Designing a nanobody against a MarR family regulator

The target is an EPS-associated transcriptional regulator of the MarR family, from Sphingomonadales: MVSDKIAQQRDDVHFRVLRLLEARPDASQREIAEELGVSLGAINFCVKALIDKGHIKLANFKASKNKLGYVYVLTPEGIGHRAQLAAGFIKRKMAEFEAIQAELEQLRGEFDEDQAGLARE

The starting binder is a nanobody: QVQLVESGGGLVQPGRSLRLSCAASGYDLSILVMAWYRQAPGKQRELVASIDIDGDTDYADSVKGRFTISRDNGKNTVYLQMNSLKPEDTAVYYCNVDNSDYWGQGTQVTVSS

Structure prediction before any mutation:
């Protein structure tokens, strides 16, 4: 239960990182951390895990005489892993949306009742 | 919190050696491209040496054969061994990780008789 939630959160971070790197292969770990709202240490750990499992590679090159460039490259295994993670991610996001919807509907009803009470005054 | 600390600079005579260190806390340098840059007064910052995650190294022509970049993953530290130093090597040396815009304070190397 708690361990399942931790694993789901890890999988969601892995999915978001793979998706981001597919779109922006030259993103730095600091930029990834800022965009995803997670710590730099968490992103570093995630990237290490993805490299160790063979899901991404880091390729570097000289962008100019005085500047080093690099990109993260999803491997075929990484593309497959991102696809595998997508279903669970979407399911969890749909559940979050439904929960938010239910909460807002209840609050709207409470607000309407409060306004009806104020109008009687 | 993530921190990088450059150290090992100093004033030395031509022909002598220095070893610069870049130590990290809060993340693992072994999975990053690491580089040393230097900036002399009035000059643009230039790439000196790099080491990729596979351990492959590259060097500026001006330092080949004299400088060696290396990594100790057990200490989470990257080094620049600078041998046969010349006055032209005088500069502030910066460690850079993951090709970011983040630059630390650097460490001053001065080669003078």
């Amino acid at each position: 239960m708690v361990s399942d939630k931790i694993a789901q959160q890890r999988d969601d971070v892995h999915f978001r990182v793979l998706r981001l790197l597919e779109a922006r292969p030259d993103a730095s770990q600091r930029e990834i951390a800022e965009e995803l709202g997670v710590s730099l240490g968490a992103i570093n750990f995630c990237v290490k895990a993805l490299i160790d499992k063979g899901h991404i590679k880091l390729a570097n090159f000289k962008a100019s005489k005085n500047k080093l460039g690099y990109v993260y490259v999803l491997t075929p295994e990484g593309i497959g892993h991102r696809a595998q993670l997508a279903a669970g991610f979407i399911k969890r996001k749909m559940a979050e949306f439904e929960a938010i919807q239910a909460e807002l509907e209840q609050l709207r009803g409470e607000f309407d009742e409060d306004q009806a009470g104020l109008a009687r005054e | 919190q993530v921190q990088l600390v450059e150290s090992g600079g100093g004033l030395v005579q031509p022909g002598r050696s220095l070893r610069l260190s870049c130590a990290a806390s809060g993340y693992d340098l072994s999975i990053l491209v690491m580089a040393w840059y230097r900036q002399a007064p009035g000059k643009q910052r230039e790439l000196v040496a790099s080491i990729d995650i596979d351990g492959d190294t590259d060097y500026a022509d001006s330092v080949k054969g004299r400088f060696t970049i290396s990594r100790d993953n057990g200490k989470n530290t990257v080094y620049l061994q600078m041998n046969s130093l010349k006055p032209e090597d005088t500069a502030v040396y910066y460690c850079n990780v993951d090709n970011s815009d983040y630059w630390g304070q650097g460490t001053q190397v001065t080669v003078s008789s």

The site on the target spans helices bearing Gln29, Arg30, Leu40, Asn44, Val47, Lys48 and Ile51, strands bearing Leu58, Asn60, Lys62, Leu68 and Tyr70, and nearby loops. Numbering runs sequentially along each chain, with no antibody scheme. Every structure and outcome here is a computed prediction, and nothing has been measured.

Each candidate makes a few swaps in the current lead, the best binder so far, within the binding loops CDR1, CDR2 and CDR3. We begin with a nanobody that cannot be placed reliably on the target.

1. If the binder carried threonine in place of Asp28 and aspartate in place of Val33 in CDR1, plus aspartate in place of Asn99 in CDR3, would binding get stronger? No, predicted binding stays about the same. Neither version settles into a dependable position, and we keep the starting design.

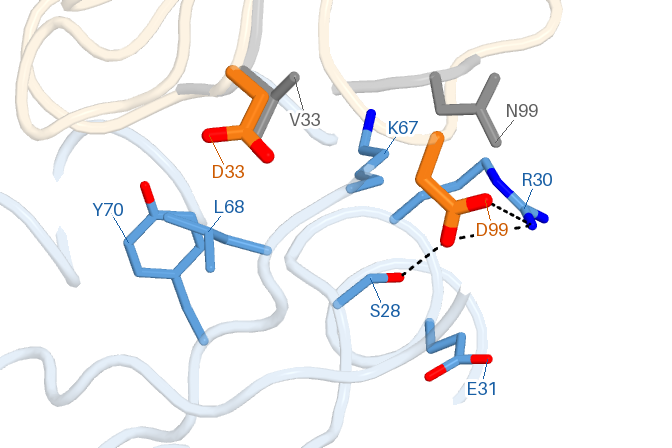
Aspartates in place of Val33 and Asn99 near target Arg30, Leu68 and Tyr70, with the old binder laid onto the new pose, old side chains gray, new ones orange and target residues blue. Dashes in these pictures mark polar contacts in a single prediction; only those that persist from model to model count as bonds in the text.

2. Should we expect a boost from lysine in place of Asp28, with tyrosine in place of Asp98 and methionine in place of Asn99 in CDR3? No, expect a decline. The placement remains uncertain, so contacts cannot tell us why.

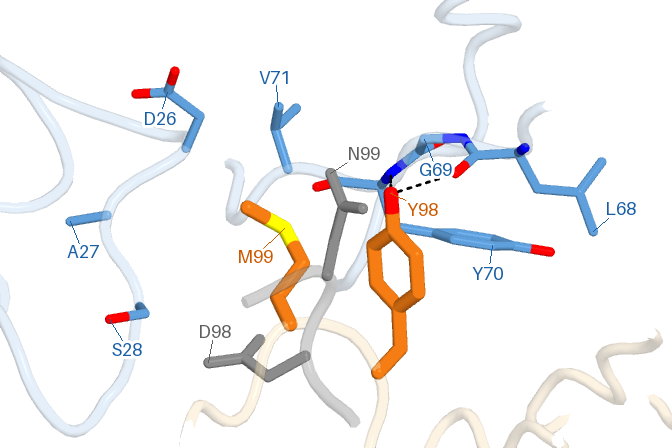
Tyrosine and methionine in place of Asp98 and Asn99, with target Leu68 and Tyr70.

3. Would alanine in place of Val33 and serine in place of Asn99, both smaller side chains, be a gain or a loss? Neither one, by the prediction. The binder still has no clear seat on the target.

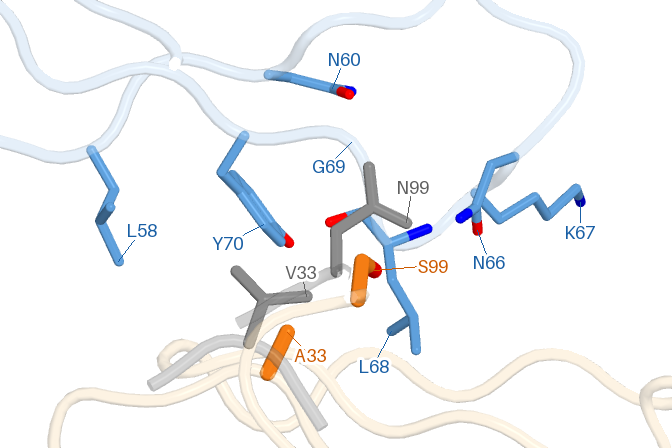
Alanine and serine in place of Val33 and Asn99, with target Leu58, Asn60 and Tyr70.

4. With arginine in place of Leu32 in CDR1 and asparagine in place of Asp58 in CDR2, would binding get stronger? No, it is predicted to weaken. Both swaps make the binder more positive, but without a reliable structure the cause stays open.

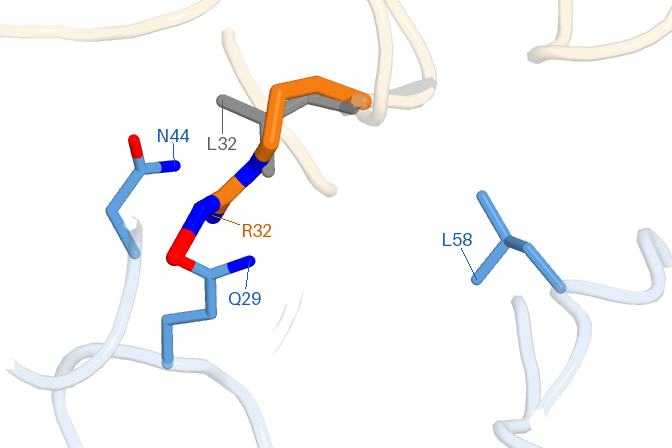
Arginine in place of Leu32, with target Gln29, Asn44 and Leu58.

5. Should we expect histidine in place of Ile31 in CDR1, asparagine in place of Asp98 and serine in place of Asn99 to boost binding? Yes, a boost is predicted, and this becomes the current lead. An interface now emerges: His31 rests against target Lys48 and Ile51 and hydrogen bonds to Asp52. Binder Asn98 and Ser99 both lie against target Tyr70, which also bonds to the Asn98 backbone. Serine brought no gain in candidate 3, so it is probably not enough alone.

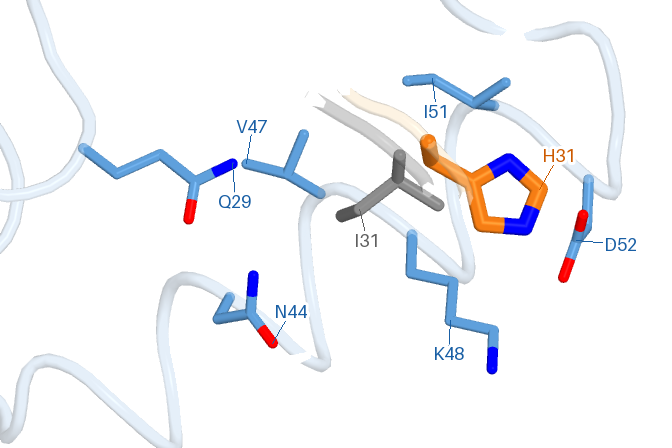
Histidine in place of Ile31, with target Lys48, Ile51 and Asp52.

6. Binder Asp28 meets target Asn44 and Lys48, Leu32 grazes target Gln29, Asn44, Leu58 and Tyr72, and Ser50 in CDR2 just reaches target Leu68. Would glycine in place of Asp28, methionine in place of Leu32 and isoleucine in place of Ser50 be a gain or a loss? A large predicted loss. The binder can no longer be placed reliably. Glycine may loosen CDR1, or the other swaps may crowd the interface.

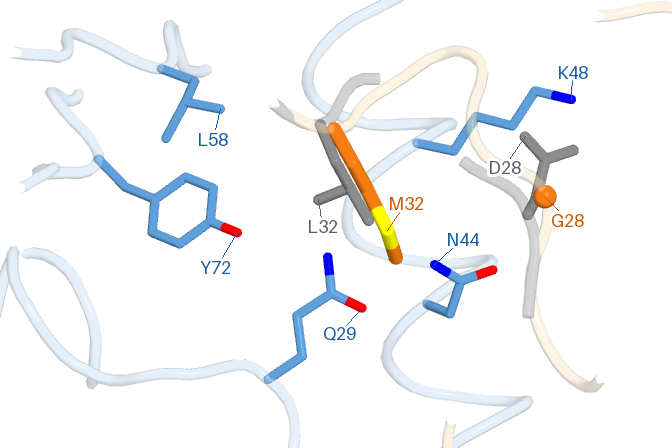
Methionine and glycine in place of Leu32 and Asp28, laid onto the earlier pose, with target Gln29, Asn44 and Lys48.

7. Tyr27 in CDR1 hydrogen bonds to target Gln29 and leans on Leu40 and Asn44, while Asp101 in CDR3 bonds to target Ser28 and forms a salt bridge with Arg30. If the binder carried phenylalanine in place of Tyr27, arginine in place of Leu32 and isoleucine in place of Asp101, would binding strengthen? No, it is predicted to weaken sharply, leaving no trustworthy arrangement. The missing salt bridge and a new charge at position 32 are both plausible causes.

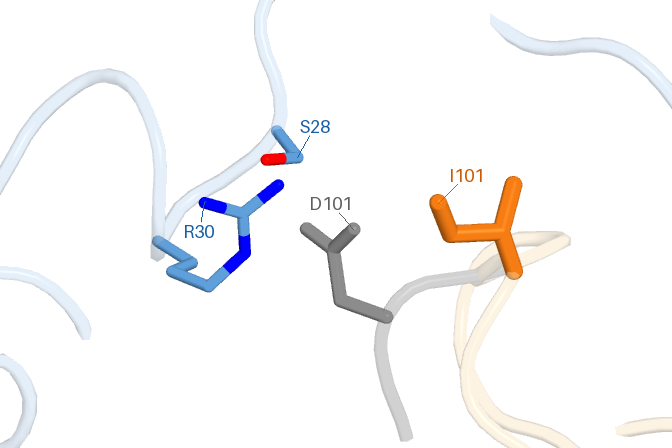
Isoleucine in place of Asp101, laid onto the earlier pose, with target Ser28 and Arg30.

8. Binder Tyr27 and His31 hydrogen bond to target Gln29 and Asp52 respectively. Should we expect a boost from phenylalanine in place of each? Yes, expect a boost, and both swaps enter the current lead. The two bonds disappear, as does binder Tyr102's contact with target Arg30. Phe27 still meets target Leu40 and Asn44, and Phe31 covers target Asn44, Lys48 and Ile51. This helix face may reward nonpolar packing more than exposed hydrogen bonds, though neither swap is tested alone.

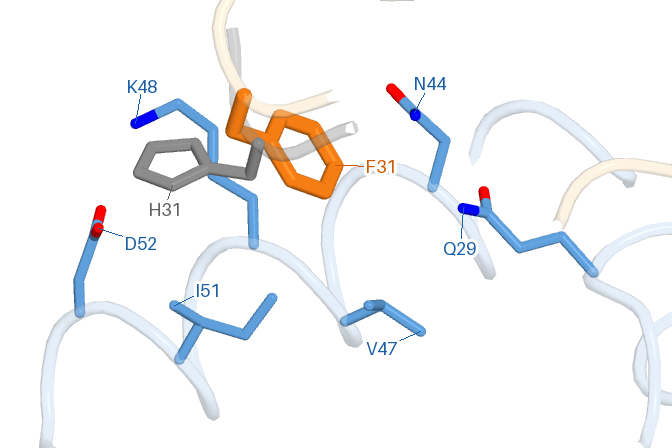
Phenylalanine in place of His31, with target Asn44, Lys48, Ile51 and Asp52.

9. Binder Asn98 now hydrogen bonds to target Asn60 and the Gly69 backbone, and lies against Leu68 and Tyr70. Would aspartate in place of Asn98, with tyrosine in place of Phe27, be a gain or a loss? A predicted loss. Tyr27 keeps the contacts of Phe27, but the binder shifts: Asp98 bonds to target Gln29 and Tyr70, and framework Leu47 leaves target Asn66 and Leu68. Aspartate's side chain cannot donate hydrogen bonds as asparagine's does, which may explain the move.

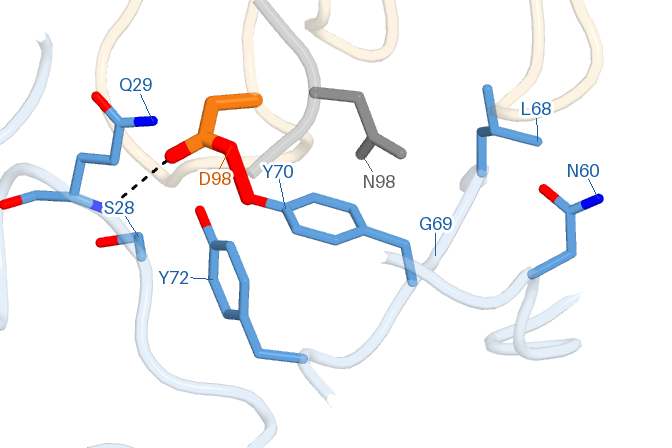
Aspartate in place of Asn98, with target Gln29, Asn60, Gly69 and Tyr70.

10. Binder Val33 touches target Asn60, and Tyr102 in CDR3 touches target Leu40. With glutamate in place of Val33 and lysine in place of Tyr102, would binding get stronger? No, predicted binding falls steeply, and the placement becomes uncertain. Burying a charge means stripping away its water, a cost these positions may not repay.

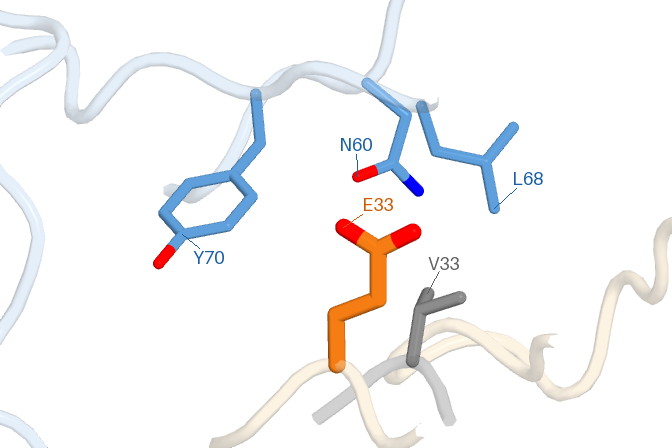
Glutamate in place of Val33, with target Asn60, Leu68 and Tyr70.

11. Phe27 sits against target Leu40 and Asn44, and the backbone of Asp101 bonds to target Arg30. Should we expect tyrosine in place of Phe27 and arginine in place of Asp101 to help? No, expect a large decline. Tyr27 regains its bond to target Gln29, but Arg101 finds no lasting partner, and binder Tyr102 moves from target Leu40 to Arg30. Repulsion between the two arginines is a likely contributor.

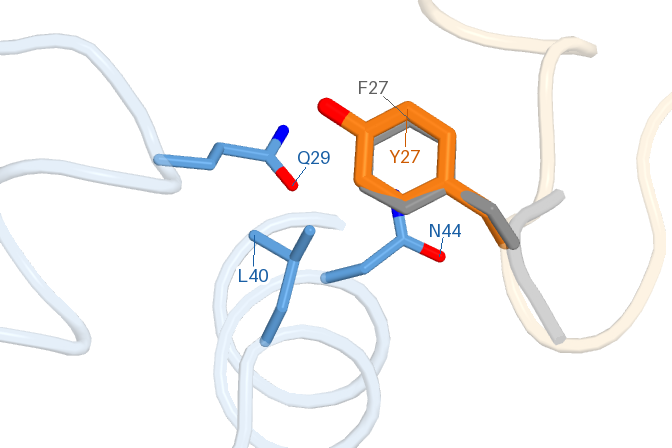
Tyrosine in place of Phe27, with target Gln29, Leu40 and Asn44.

12. Phe31 covers the target helix around Lys48, while Ser99 nestles against target Leu58 and Tyr70 and bonds backbone to backbone with Gln29. Would leucine in place of Phe31 and arginine in place of Ser99 be a gain or a loss? A heavy predicted loss, with no dependable structure. Arginine may be too long for that niche, and leucine lacks the broad face of a ring.

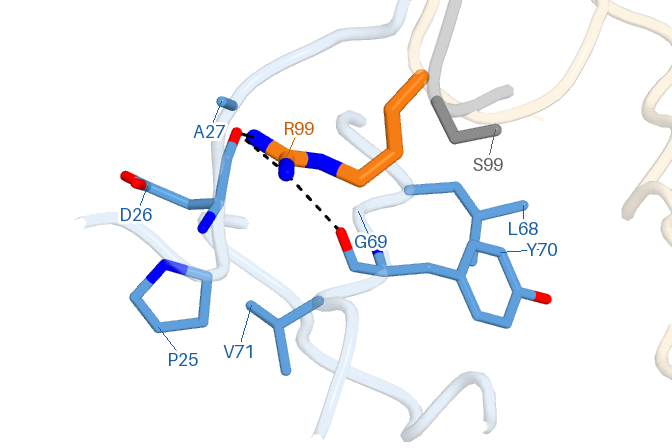
Arginine in place of Ser99, with target Asp26, Leu68 and Tyr70.

13. Phe27 and Tyr102 both touch target Leu40, and Ser50 brushes target Leu68. If the binder carried histidine in place of Phe27, valine in place of Ser50 and phenylalanine in place of Tyr102, would it bind more strongly? No, it is predicted to bind far more weakly, and its position is unresolved. A polar ring may suit target Leu40 poorly, but any of the three swaps could be responsible.

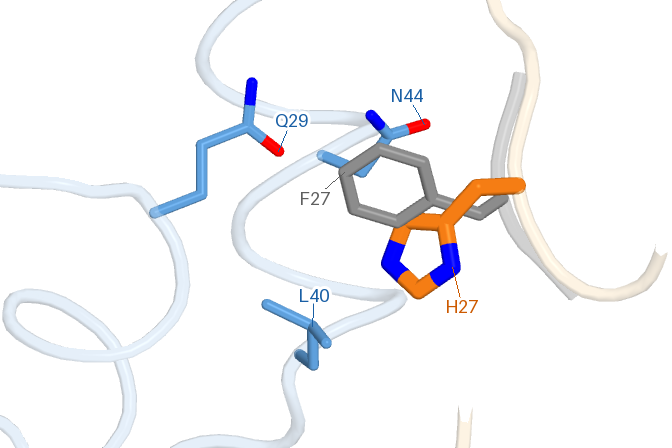
Histidine in place of Phe27, with target Gln29, Leu40 and Asn44.

14. Binder Val33, Asn98 and Ser99 face the target strands around Asn60 and Tyr70. Should we expect a boost from proline in place of Val33, lysine in place of Asn98 and aspartate in place of Ser99? No, expect a steep decline. No reliable complex remains, perhaps because proline removes a backbone hydrogen bond donor while two charges enter a closely fitted patch.

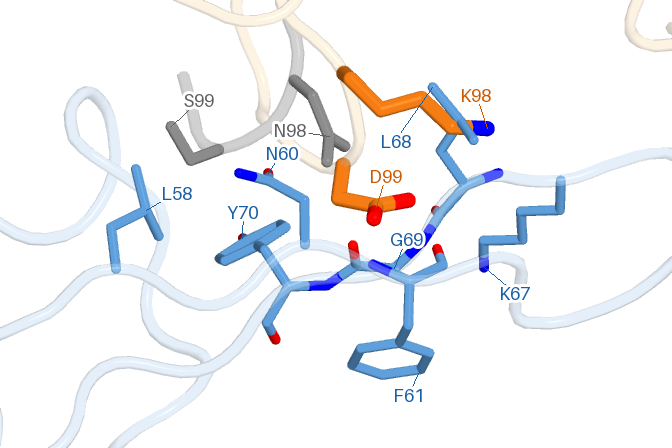
Lysine and aspartate in place of Asn98 and Ser99, laid onto the earlier pose, with target Leu58, Asn60 and Tyr70.

15. Leu29 in CDR1 makes no consistent contact with the target, and Ser100 in CDR3 bonds backbone to backbone with target Arg30. Would isoleucine in place of Leu29 and threonine in place of Ser100 be a gain or a loss? A predicted gain, and the current lead takes both. Thr100 keeps the bond and also presses on target Gln29, plausibly through its extra methyl group. Ile29 still has no steady partner, though it might help shape CDR1.

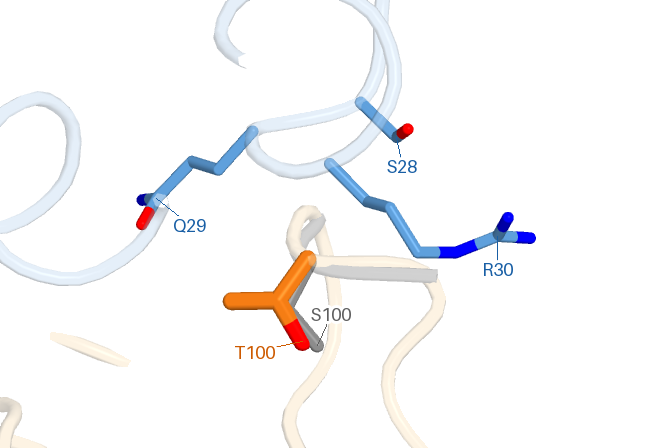
Threonine in place of Ser100, with target Ser28, Gln29 and Arg30.

16. Asp28 meets target Asn44 and Lys48, Ser99 meets target Gln29, Leu58 and Tyr70, and Tyr102 meets target Leu40. With threonine in place of both Asp28 and Ser99, and methionine in place of Tyr102, would binding get stronger? Yes, it is predicted to, and this becomes the current lead. All three positions keep their partners. Binder Asn98 trades its Asn60 bond and Leu68 packing on the target for contact with Tyr70 and a bond to the Leu68 backbone, which framework Tyr37 gives up. A snugger fit is possible, but the contacts do not clearly explain the gain.

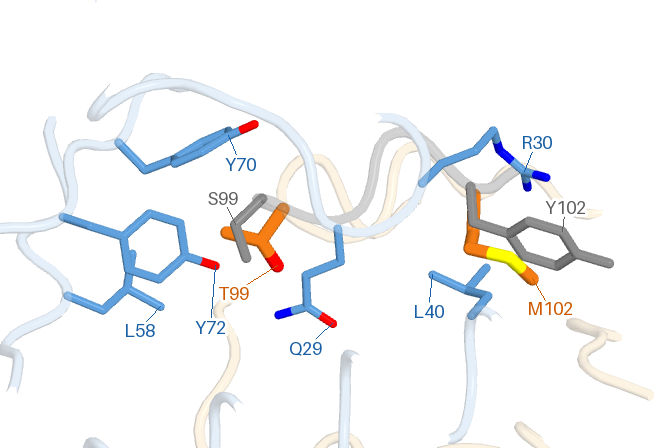
Threonine and methionine in place of Ser99 and Tyr102, with target Gln29, Leu40, Leu58 and Tyr70.

17. At those same contacts, should we expect a boost from aspartate in place of both Thr28 and Thr99, with tyrosine in place of Met102? No, expect a large decline. Asp28 and Tyr102 keep their partners, but Asp99 loses target Leu58 and the backbone bond to Gln29, retaining only Tyr70. Since the other two swaps merely restore residues of the previous lead, the charge at position 99 is the likeliest cause.

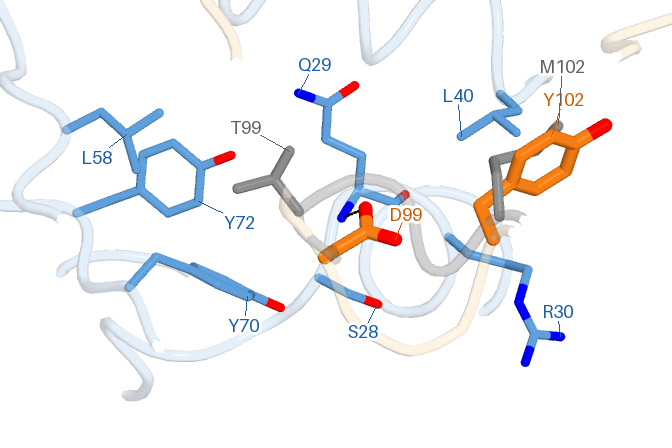
Aspartate and tyrosine in place of Thr99 and Met102, with target Gln29, Leu40, Leu58 and Tyr70.

18. Phe31 now spans target Asn44, Val47, Lys48 and Ile51, and Asn98 bonds to the target's Leu68 backbone beside Tyr70. Would leucine in place of Phe31 and phenylalanine in place of Asn98 be a gain or a loss? A large predicted loss, with no settled placement. Leucine probably covers less of the helix, and phenylalanine cannot supply the amide's hydrogen bond.

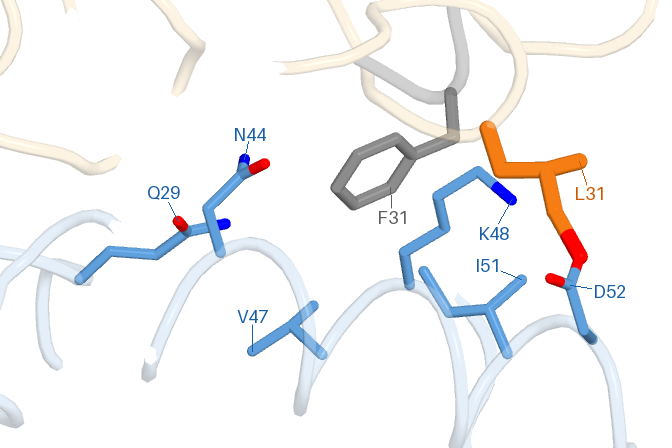
Leucine in place of Phe31, with target Asn44, Val47, Lys48 and Ile51.

The best design is candidate 16, which has a confidently modelled interface and is predicted to bind far better than the start. It carries forward Phe27, Thr28, Ile29, Phe31, Asn98, Thr99, Thr100 and Met102.

Its sequence is: QVQLVESGGGLVQPGRSLRLSCAASGFTISFLVMAWYRQAPGKQRELVASIDIDGDTDYADSVKGRFTISRDNGKNTVYLQMNSLKPEDTAVYYCNVNTTDMWGQGTQVTVSS

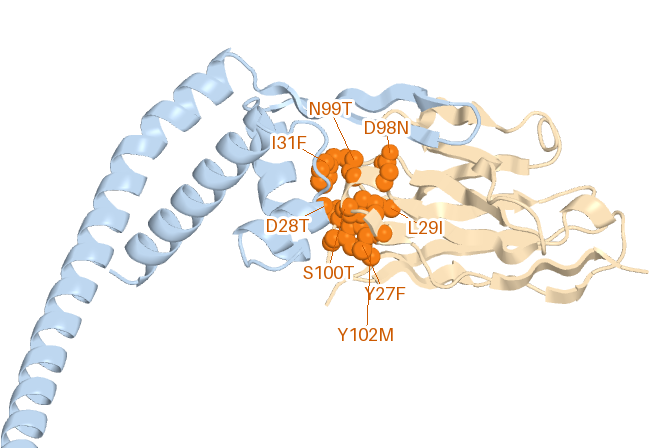
The whole final complex, with the target pale blue, the binder pale orange and side chains that differ from the start as orange spheres.

So what does this target want? In CDR1, the predictions favor nonpolar rings at positions 27 and 31, against the target helix running from Asn44 to Ile51. In CDR3 they favor small, neutral polar residues: Asn98 bonding to the target's Leu68 backbone, Thr99 against target Leu58 and Tyr70, and Thr100 against target Gln29. They also favor keeping Asp101 near target Arg30, and an uncharged side chain such as Met102 on target Leu40. Unchanged binder residues complete the interface, with Val2 on target Leu40, Val33 on target Asn60, Leu47 on target Asn66 and Leu68, and Asp58 in a salt bridge with target Lys62.

The predictions disfavor charged or bulky residues at binder positions 98 and 99, leucine at 31, new charges at 32, 33 or 102, larger residues at 50, and replacing Asp101. Because the swaps always come in groups, each of these preferences is an inference.